# Reading a nanobody interface on a PqqD family protein

An asparagine stands where a strand of this target turns into a helix, with the first and third loops of a nanobody meeting around it. The target is an HPr-rel-A system PqqD family protein from Bacteroidota, or possibly one domain of it.

Target: MKINENLAISESGFLFNPSTGESFTVNPIGAEIIELMKEGKTEAEISEKIIKSYEVDIKTLQKDLHDFSEILRHHQLLDQYEETKN

Starting nanobody: QVQLVESGGGLVQAGGSLRLSCAVSGRTFYITLLGWFRQAPGKEREFVAGIVVLAGETYVADSAKGRFTISRDNAKNSVYLQMDSLKPEDTALYYCAALRSLIVPLSDLGGVYDYWGQGTQVTVSS

Predicted complex (target, then binder):
Amino acid sequence: MKINENLAISESGFLFNPSTGESFTVNPIGAEIIELMKEGKTEAEISEKIIKSYEVDIKTLQKDLHDFSEILRHHQLLDQYEETKN
Amino acid sequence: QVQLVESGGGLVQAGGSLRLSCAVSGRTFYITLLGWFRQAPGKEREFVAGIVVLAGETYVADSAKGRFTISRDNAKNSVYLQMDSLKPEDTALYYCAALRSLIVPLSDLGGVYDYWGQGTQVTVSS
Repeated sequence: MKINENLAISESGFLFNPSTGESFTVNPIGAEIIELMKEGKTEAEISEKIIKSYEVDIKTLQKDLHDFSEILRHHQLLDQYEETKN
Repeated sequence: QVQLVESGGGLVQAGGSLRLSCAVSGRTFYITLLGWFRQAPGKEREFVAGIVVLAGETYVADSAKGRFTISRDNAKNSVYLQMDSLKPEDTALYYCAALRSLIVPLSDLGGVYDYWGQGTQVTVSS
């Protein structure tokens, strides 16, 4: 899963998708996750970092990461490169 | 994991002002949006105002624009709704609400929130 390279996150945590014209806000954890995704971190690496930094259990975080990814995909915030199952 | 407790409701004459408070406790680092909703007798619950936690940006429903102001005090973990120029139509049970999603489309500010307080009654007499 790779964040869309055209996506910019402001320092105040706003996101804008120029392809759809939609704007989004994130919480501090969401902002950190986006930065880790831009660094090419895996879901496992992201989970480990977030667990060390916040009082959140792994099961809650895994569900939140899944929901986060689905929102990103639904709103075209993930890499627009077509997935060919590879 | 998040608790919300509203206060500040009461009886006020039309044209008056009232300030509602919401104490937010628990795992607040996970909250993306804080908002005020209201429900009048026989009506559906409606969005009144919201604040984006990270950016501090605020949004107010058209029915309250120019009259109500939402603000947040990070040090006290509190959210406020300043209500000015009150009308009898503002009579309702006012709820504080919080949304814990990691990302929220700005089109969803009036959508479904995860945590709700018990509400505080505001009654505006004519």

Every structure and every effect on binding here is computed, not measured. Numbering runs sequentially along each chain, not by an antibody scheme. Each mutant carries two swaps in the binder and is compared with the incumbent, the best design so far.

## Around the target's N27 and its strand

The binder's I31 grazes target N27, and its L54 rests on target S12, G13 and V26. Would it bind better or worse after I31P and L54I?

Prediction: worse. I54 shifts to target G13, N27 and P28, while binder F29 leaves target I29 and Y54. Proline may distort CDR1, though either swap could be responsible.

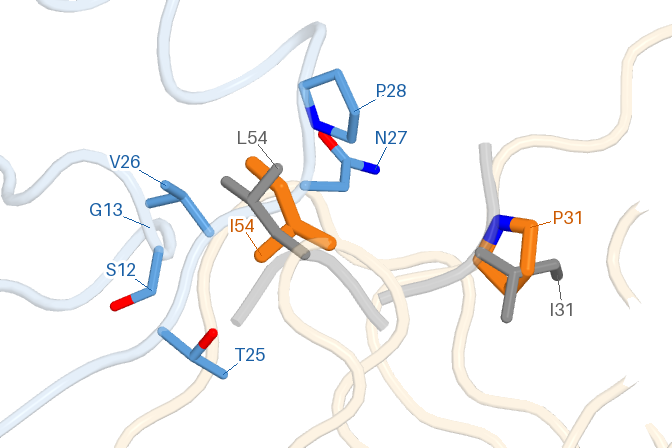
L54I and I31P near target S12, G13, V26 and N27, with old side chains gray, new ones orange and target residues blue. Each close-up shows one of several predicted models, with close polar atoms joined by dashes; some don't hold up in repeat predictions, and the text doesn't count them.

Binder I103 nestles among target L15, F24, V26, F68 and I71. Is I103E, together with L54F in CDR2, a good idea or a bad one?

Prediction: bad, with a steep drop in binding. No reliable pose emerges. Burying a charge in that oily patch is a likely cost, but the bulkier F54 may contribute.

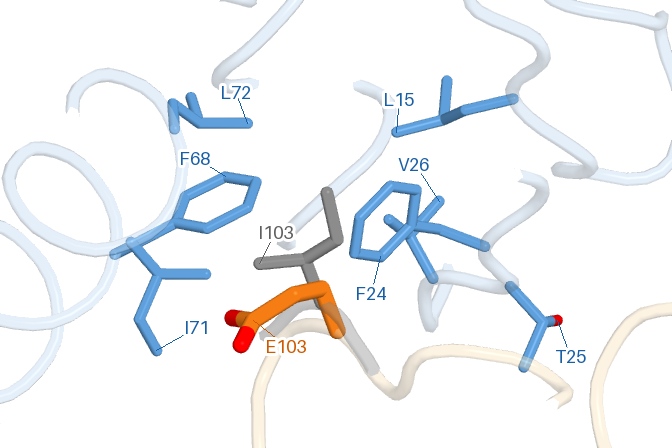
I103E beside target F24, V26, F68 and I71.

Binder V52 lies against target F14 and T25. Does V52S, paired with I31N at the edge of target N27, sacrifice binding strength?

Prediction: no, strength is about preserved. S52 keeps T25 but releases F14, and N31 still only grazes N27. Neither original side chain seems essential.

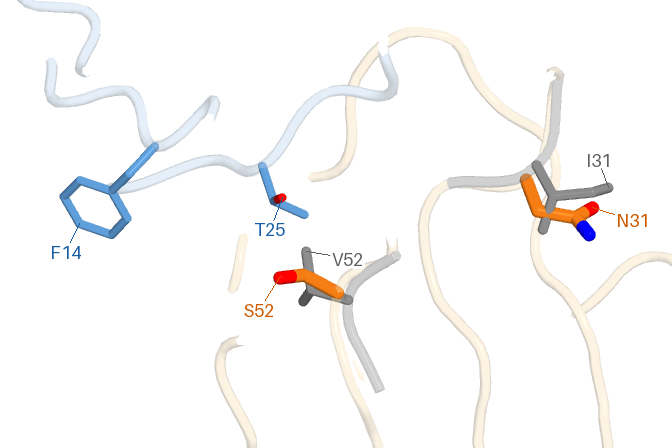
V52S and I31N, with target F14 and T25.

Binder Y30 touches target I29 and hydrogen-bonds to D64, while binder L106 covers target F14, S23, F24 and T25. Do Y30H and L106A cost us anything?

Prediction: yes, binding is lost. Both positions keep their backbone hydrogen bonds but lose their side-chain contacts, suggesting that the shorter replacements cannot reach.

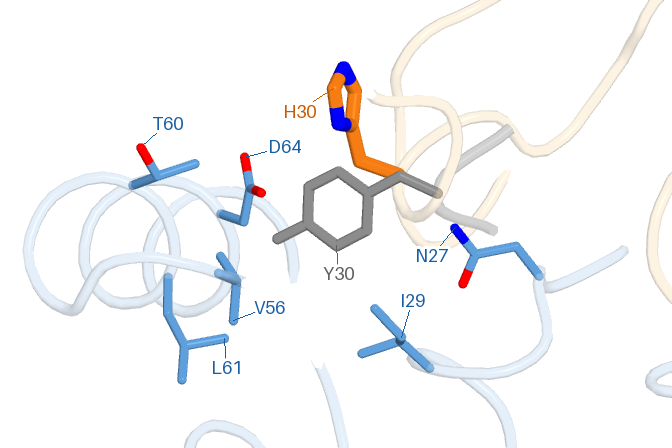
Y30H near target N27, I29 and D64.

Binder F29 leans on target I29, Y54 and E55. Binder T32 touches target T25 and V26 and hydrogen-bonds to N27. What is the net effect of F29W and T32M?

Prediction: a net loss in binding. W29 adds target V56, but M32 lacks the hydrogen bond and several CDR2 contacts loosen. The extra bulk may unsettle both loops.

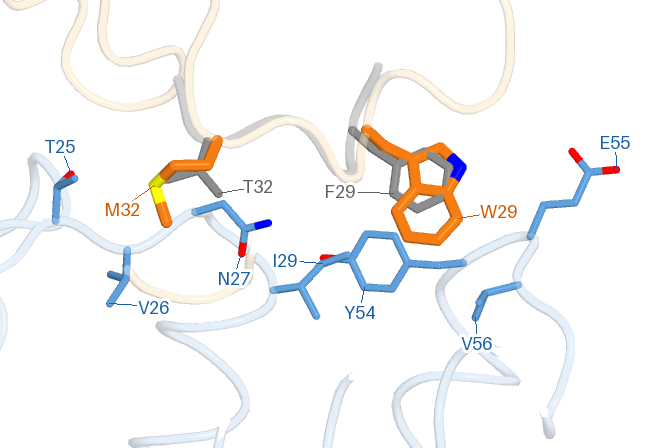
F29W and T32M along target T25, N27, I29 and Y54.

## The helical face and the neighboring loops

Binder L102 sits among target I29, G30, D64 and F68, and binder A55 touches target S12 and F14. Does the mutant with A55G and L102F gain or lose affinity?

Prediction: it gains affinity and becomes the incumbent. F102 keeps leucine's contacts and also reaches target I33, while G55 only brushes S12. The ring plausibly fills the space between the helices better, although its effect is not isolated.

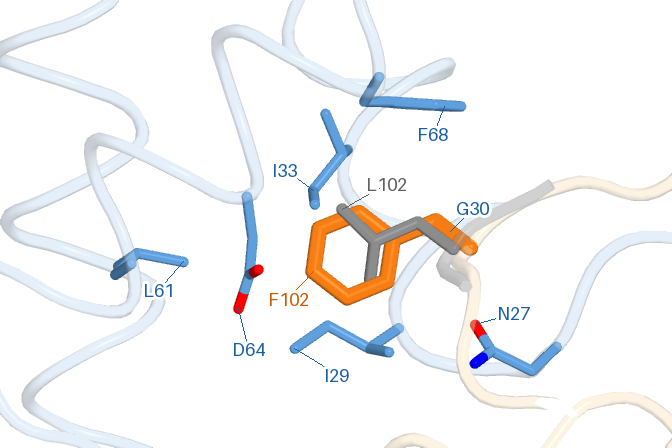
L102F among target I29, G30, I33, D64 and F68.

Binder Y30 now lies on target V56 and D64, hydrogen-bonding to the latter, and binder V52 touches target T25. Would binding be better or worse after Y30N and V52I?

Prediction: worse. N30 still bonds to D64 but loses the ring's packing, and I52 picks up target F14. A hydrogen bond alone may not replace tyrosine.

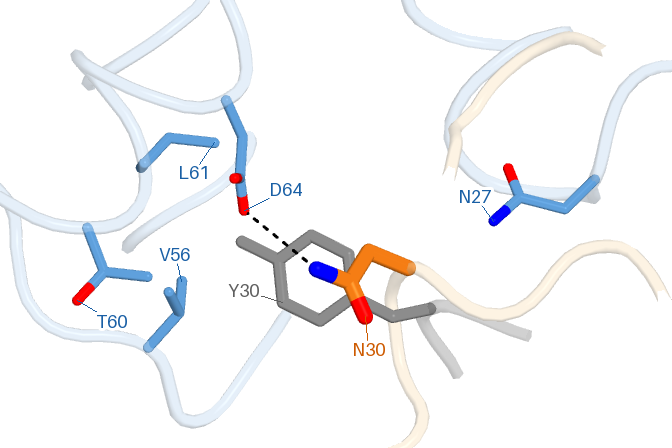
Y30N near target V56 and D64.

Binder I31 still skims target N27, and binder L54 meets target S12, G13, V26 and P28. Are I31Y and L54P a good idea?

Prediction: no, binding drops. Y31 gains nothing, P54 touches only target N27 and P28, and binder T32 loses packing. Proline may restrict a turn that needs freedom.

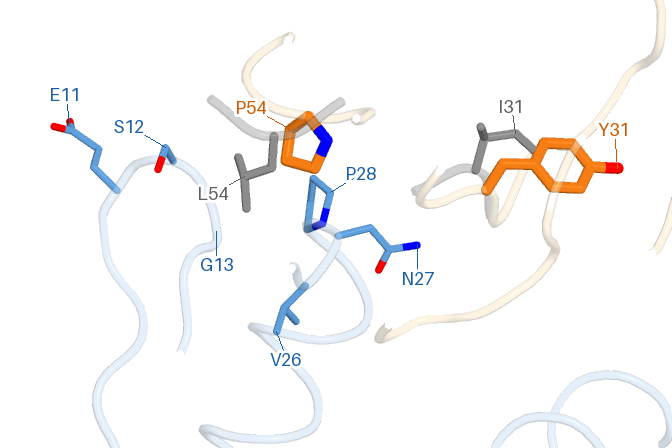
L54P and I31Y near target S12, G13, N27 and P28.

Binder T32 lies along target T25, V26 and N27, and binder V52 also touches T25. Do T32Q and V52I sacrifice strength?

Prediction: yes, a great deal. Yet Q32 hydrogen-bonds to T25 and N27, and I52 adds target F14. The contacts do not explain this loss.

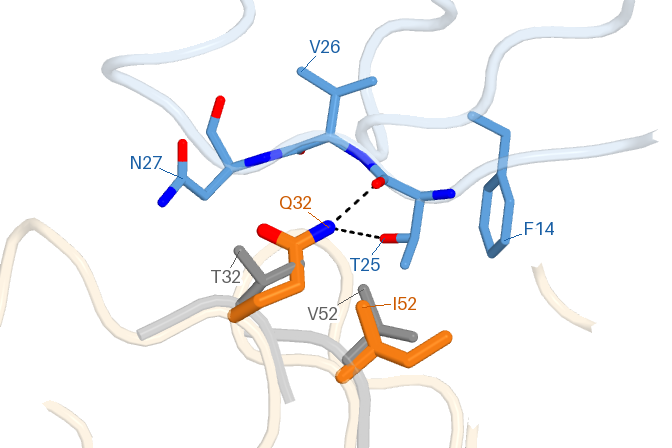
T32Q and V52I against target F14, T25, V26 and N27.

Binder Y59 just reaches target F14, while binder L106 spans target F14 and S23 through T25. Do Y59G and L106Y cost us anything?

Prediction: no real cost, though the incumbent stays. G59 has no lasting contact, and Y106 covers what leucine did. That surface seems to accept either large side chain.

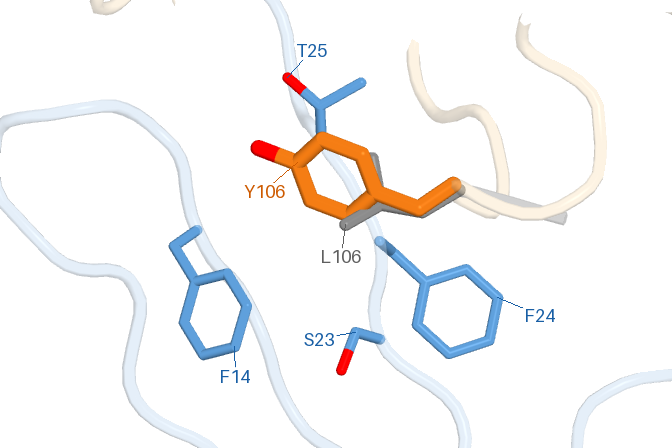
L106Y over target F14, S23, F24 and T25.

## CDR3 and CDR2 along the strand edge

Binder F102 fills its pocket by target I29, G30 and I33, and binder V104 pairs backbones with target T25. What is the net effect of F102I and V104I?

Prediction: a net loss. The backbone bonds survive, but I102 packs only against target D64 and F68, probably leaving the pocket underfilled.

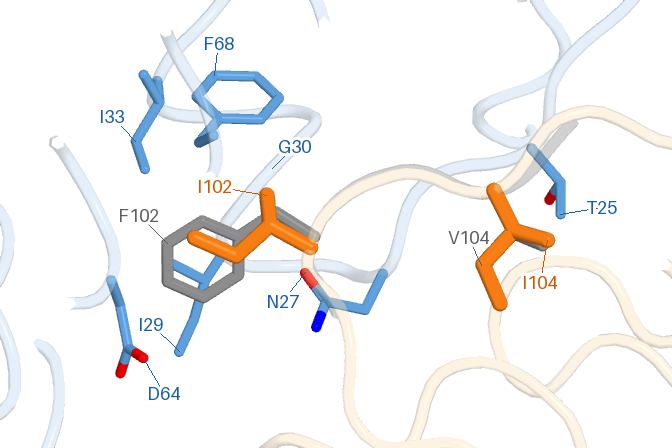
F102I and V104I near target T25, I29, I33 and F68.

Binder F29 rests on target I29 and Y54, and binder V104 holds target T25 through its backbone. With F29Q and V104Q, is affinity gained or lost?

Prediction: it is lost. Both glutamines keep those contacts, but binder Y30 loses its bond to target D64. A polar amide may suit the I29 and Y54 surface less than a ring does.

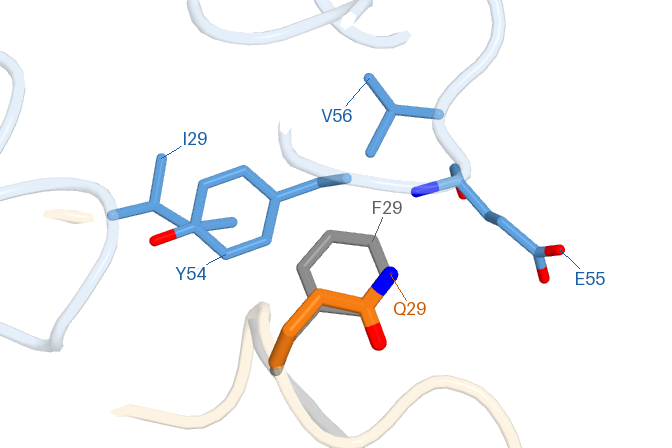
F29Q beside target I29 and Y54.

Binder V52 and V104 both meet target T25, one by packing and one by backbone. Would binding be better or worse after V52G and V104T?

Prediction: better, and this mutant takes over. G52 nearly lets go of T25, while T104 keeps its bond. Binder L33 now touches T25, and the backbones of binder F29 and I31 bond to target N27 as binder T32 loses its bond there. Removing bulk may let the loops resettle.

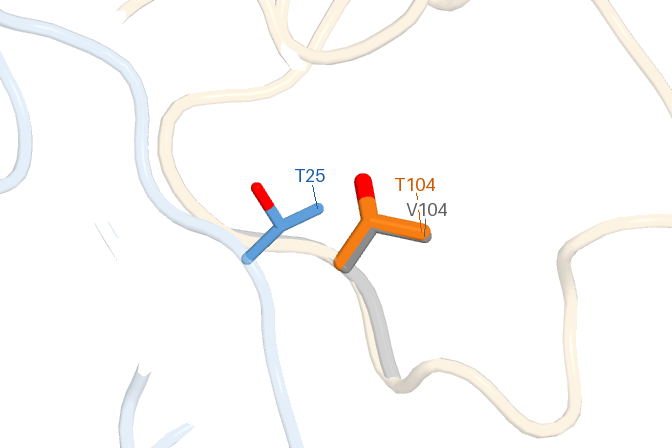
V104T beside target T25.

Binder L33 now rests on target T25, and binder L54 on target S12, G13, N27 and P28. Are L33V and L54G good or bad for binding?

Prediction: good, affinity rises, and both swaps carry forward. V33 draws back from T25, and G54 takes over the backbone bond to S12 from binder G55. Binder V53 settles on target T25 and V26, its backbone bonding to T25. Smaller neighbors apparently let it approach.

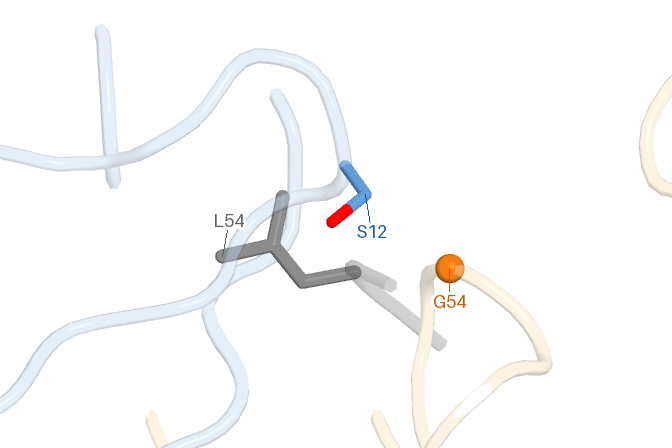
L54G by target S12, with the old binder laid onto the new pose.

Binder F102 lies between the target's helices, and binder P105 touches target F24 and H75. Do F102L and P105S sacrifice strength?

Prediction: yes, heavily. L102 packs only on target I29 and F68, S105 loses H75, and binder V53 leaves target T25. Losing both rings may loosen CDR3 and its neighbors.

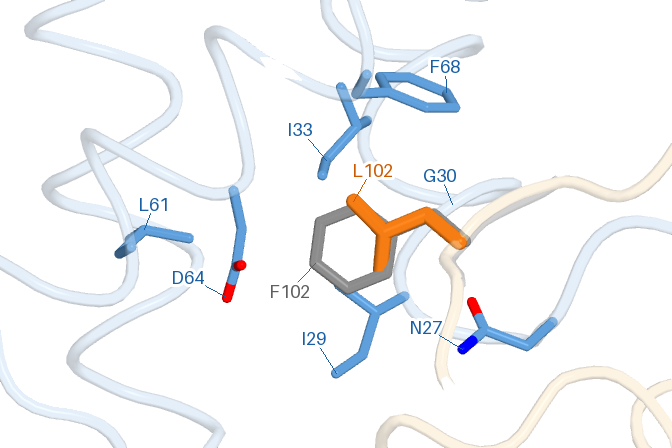
F102L among target I29, G30, I33, D64 and F68.

Binder G54 bonds to the backbone of target S12, and binder L106 covers target F14 through to the strand at S23, F24 and T25. Do G54A and L106Q cost us anything?

Prediction: yes, binding is lost. A54 moves to target P28, binder V53 lifts off the strand, and Q106 keeps only S23. Even a methyl may disturb the turn, and glutamine likely covers the aromatic surface poorly.

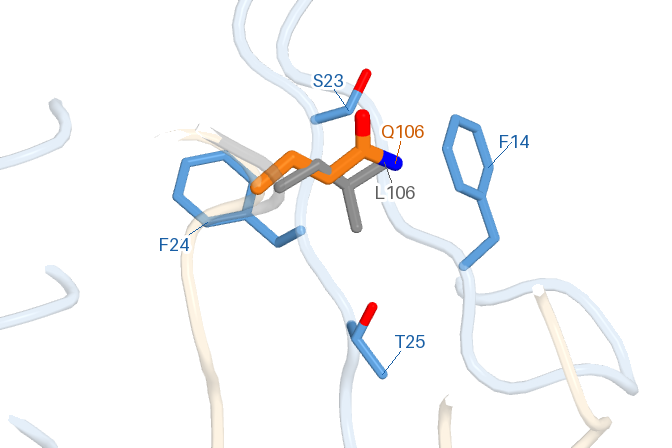
L106Q by target F14, S23, F24 and T25.

Binder G52 hardly meets target T25, while binder P105 rests on target F24 and H75. What is the net effect of G52D and P105D?

Prediction: a net loss. D52 presses on T25 and binder V53 loses its hold there. D105 gives up H75 and sits near target E22, so crowding and charge repulsion are both plausible.

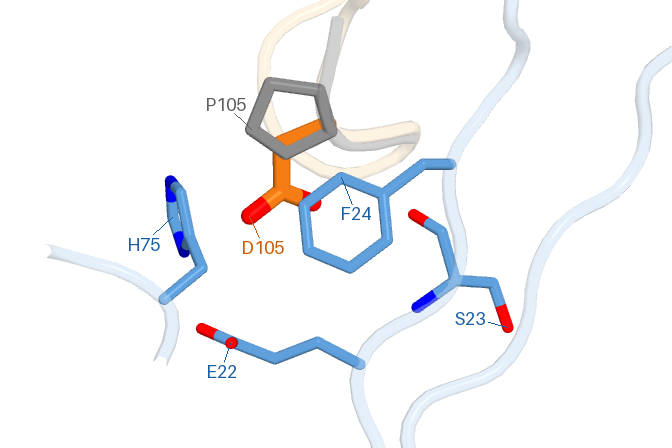
P105D near target E22, F24 and H75.

Take binder G52 again, just off target T25, and binder F102, which reaches target I33. With G52Q and F102L, is affinity gained or lost?

Prediction: much is lost. Q52 bonds to the backbone of target S12 and V26, but binder V53 leaves T25 and L102 falls short of I33. The new bonds apparently cannot make up for the disturbed fit.

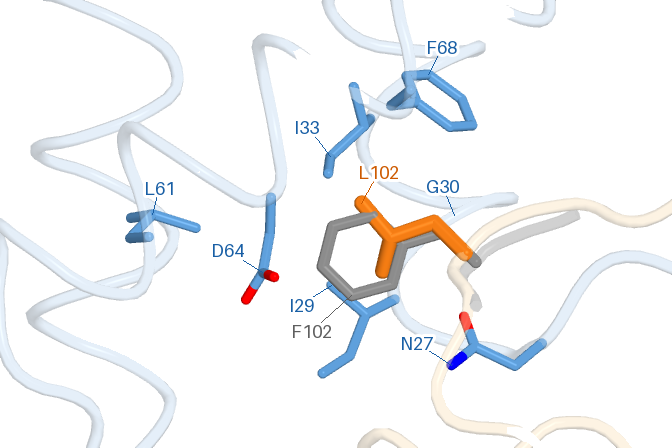
F102L with target I29, G30, I33 and F68.

Binder F29 packs on target I29 and Y54, and binder T104 pairs with target T25. Would binding be better or worse after F29R and T104V?

Prediction: far worse. V104 keeps its backbone bond, but R29 only skims the surface, and binder Y30, I31 and V53 lose hydrogen bonds. The ring probably helps seat CDR1, though the loss of threonine may also matter.

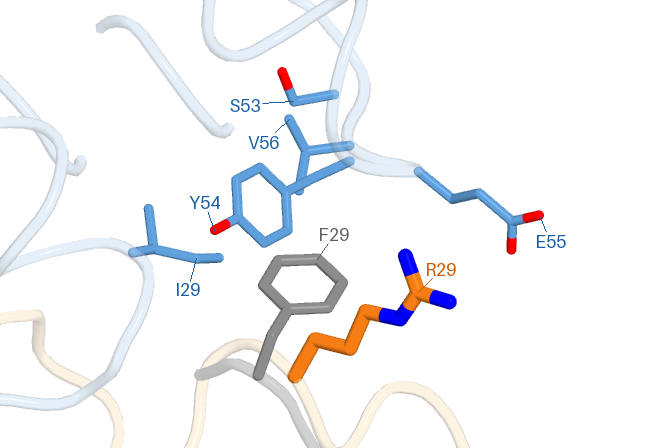
F29R near target I29, S53 and Y54.

## The whole interface

The best design carries L33V, V52G, L54G, A55G, L102F and V104T. It is predicted to bind far better than the start, with a confidently modelled interface.

Final nanobody: QVQLVESGGGLVQAGGSLRLSCAVSGRTFYITVLGWFRQAPGKEREFVAGIGVGGGETYVADSAKGRFTISRDNAKNSVYLQMDSLKPEDTALYYCAALRSFITPLSDLGGVYDYWGQGTQVTVSS

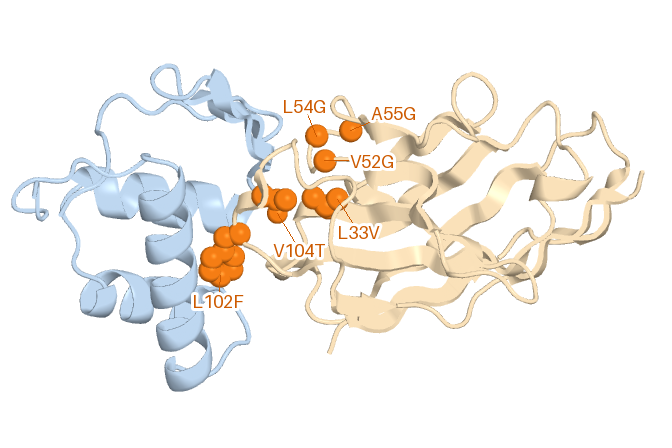
The final complex, with the target pale blue, the binder pale orange and side chains that differ from the start as orange spheres.

The predictions favor a CDR3 whose backbone pairs with target S23, T25 and N27 through binder positions 106, 104 and 102. Along that stretch they favor phenylalanine at 102, hydrophobic isoleucine at 103, proline at 105 and leucine or tyrosine at 106. Threonine at 104 belongs to the best combination, though its own contribution is unresolved. Binder R100, never varied, forms a salt bridge with target D64.

In CDR1, they favor F29 against target I29 and Y54, Y30 against target D64, and a compact T32. In CDR2, they favor glycines at 52, 54 and 55, which seem to let binder V53 reach the strand, with a small valine nearby at CDR1 position 33. Since every swap came paired, the cautions are inferences: avoid acids at binder 103 and 105, small or polar replacements for the packing side chains, and bulk that pushes CDR2 away from target T25.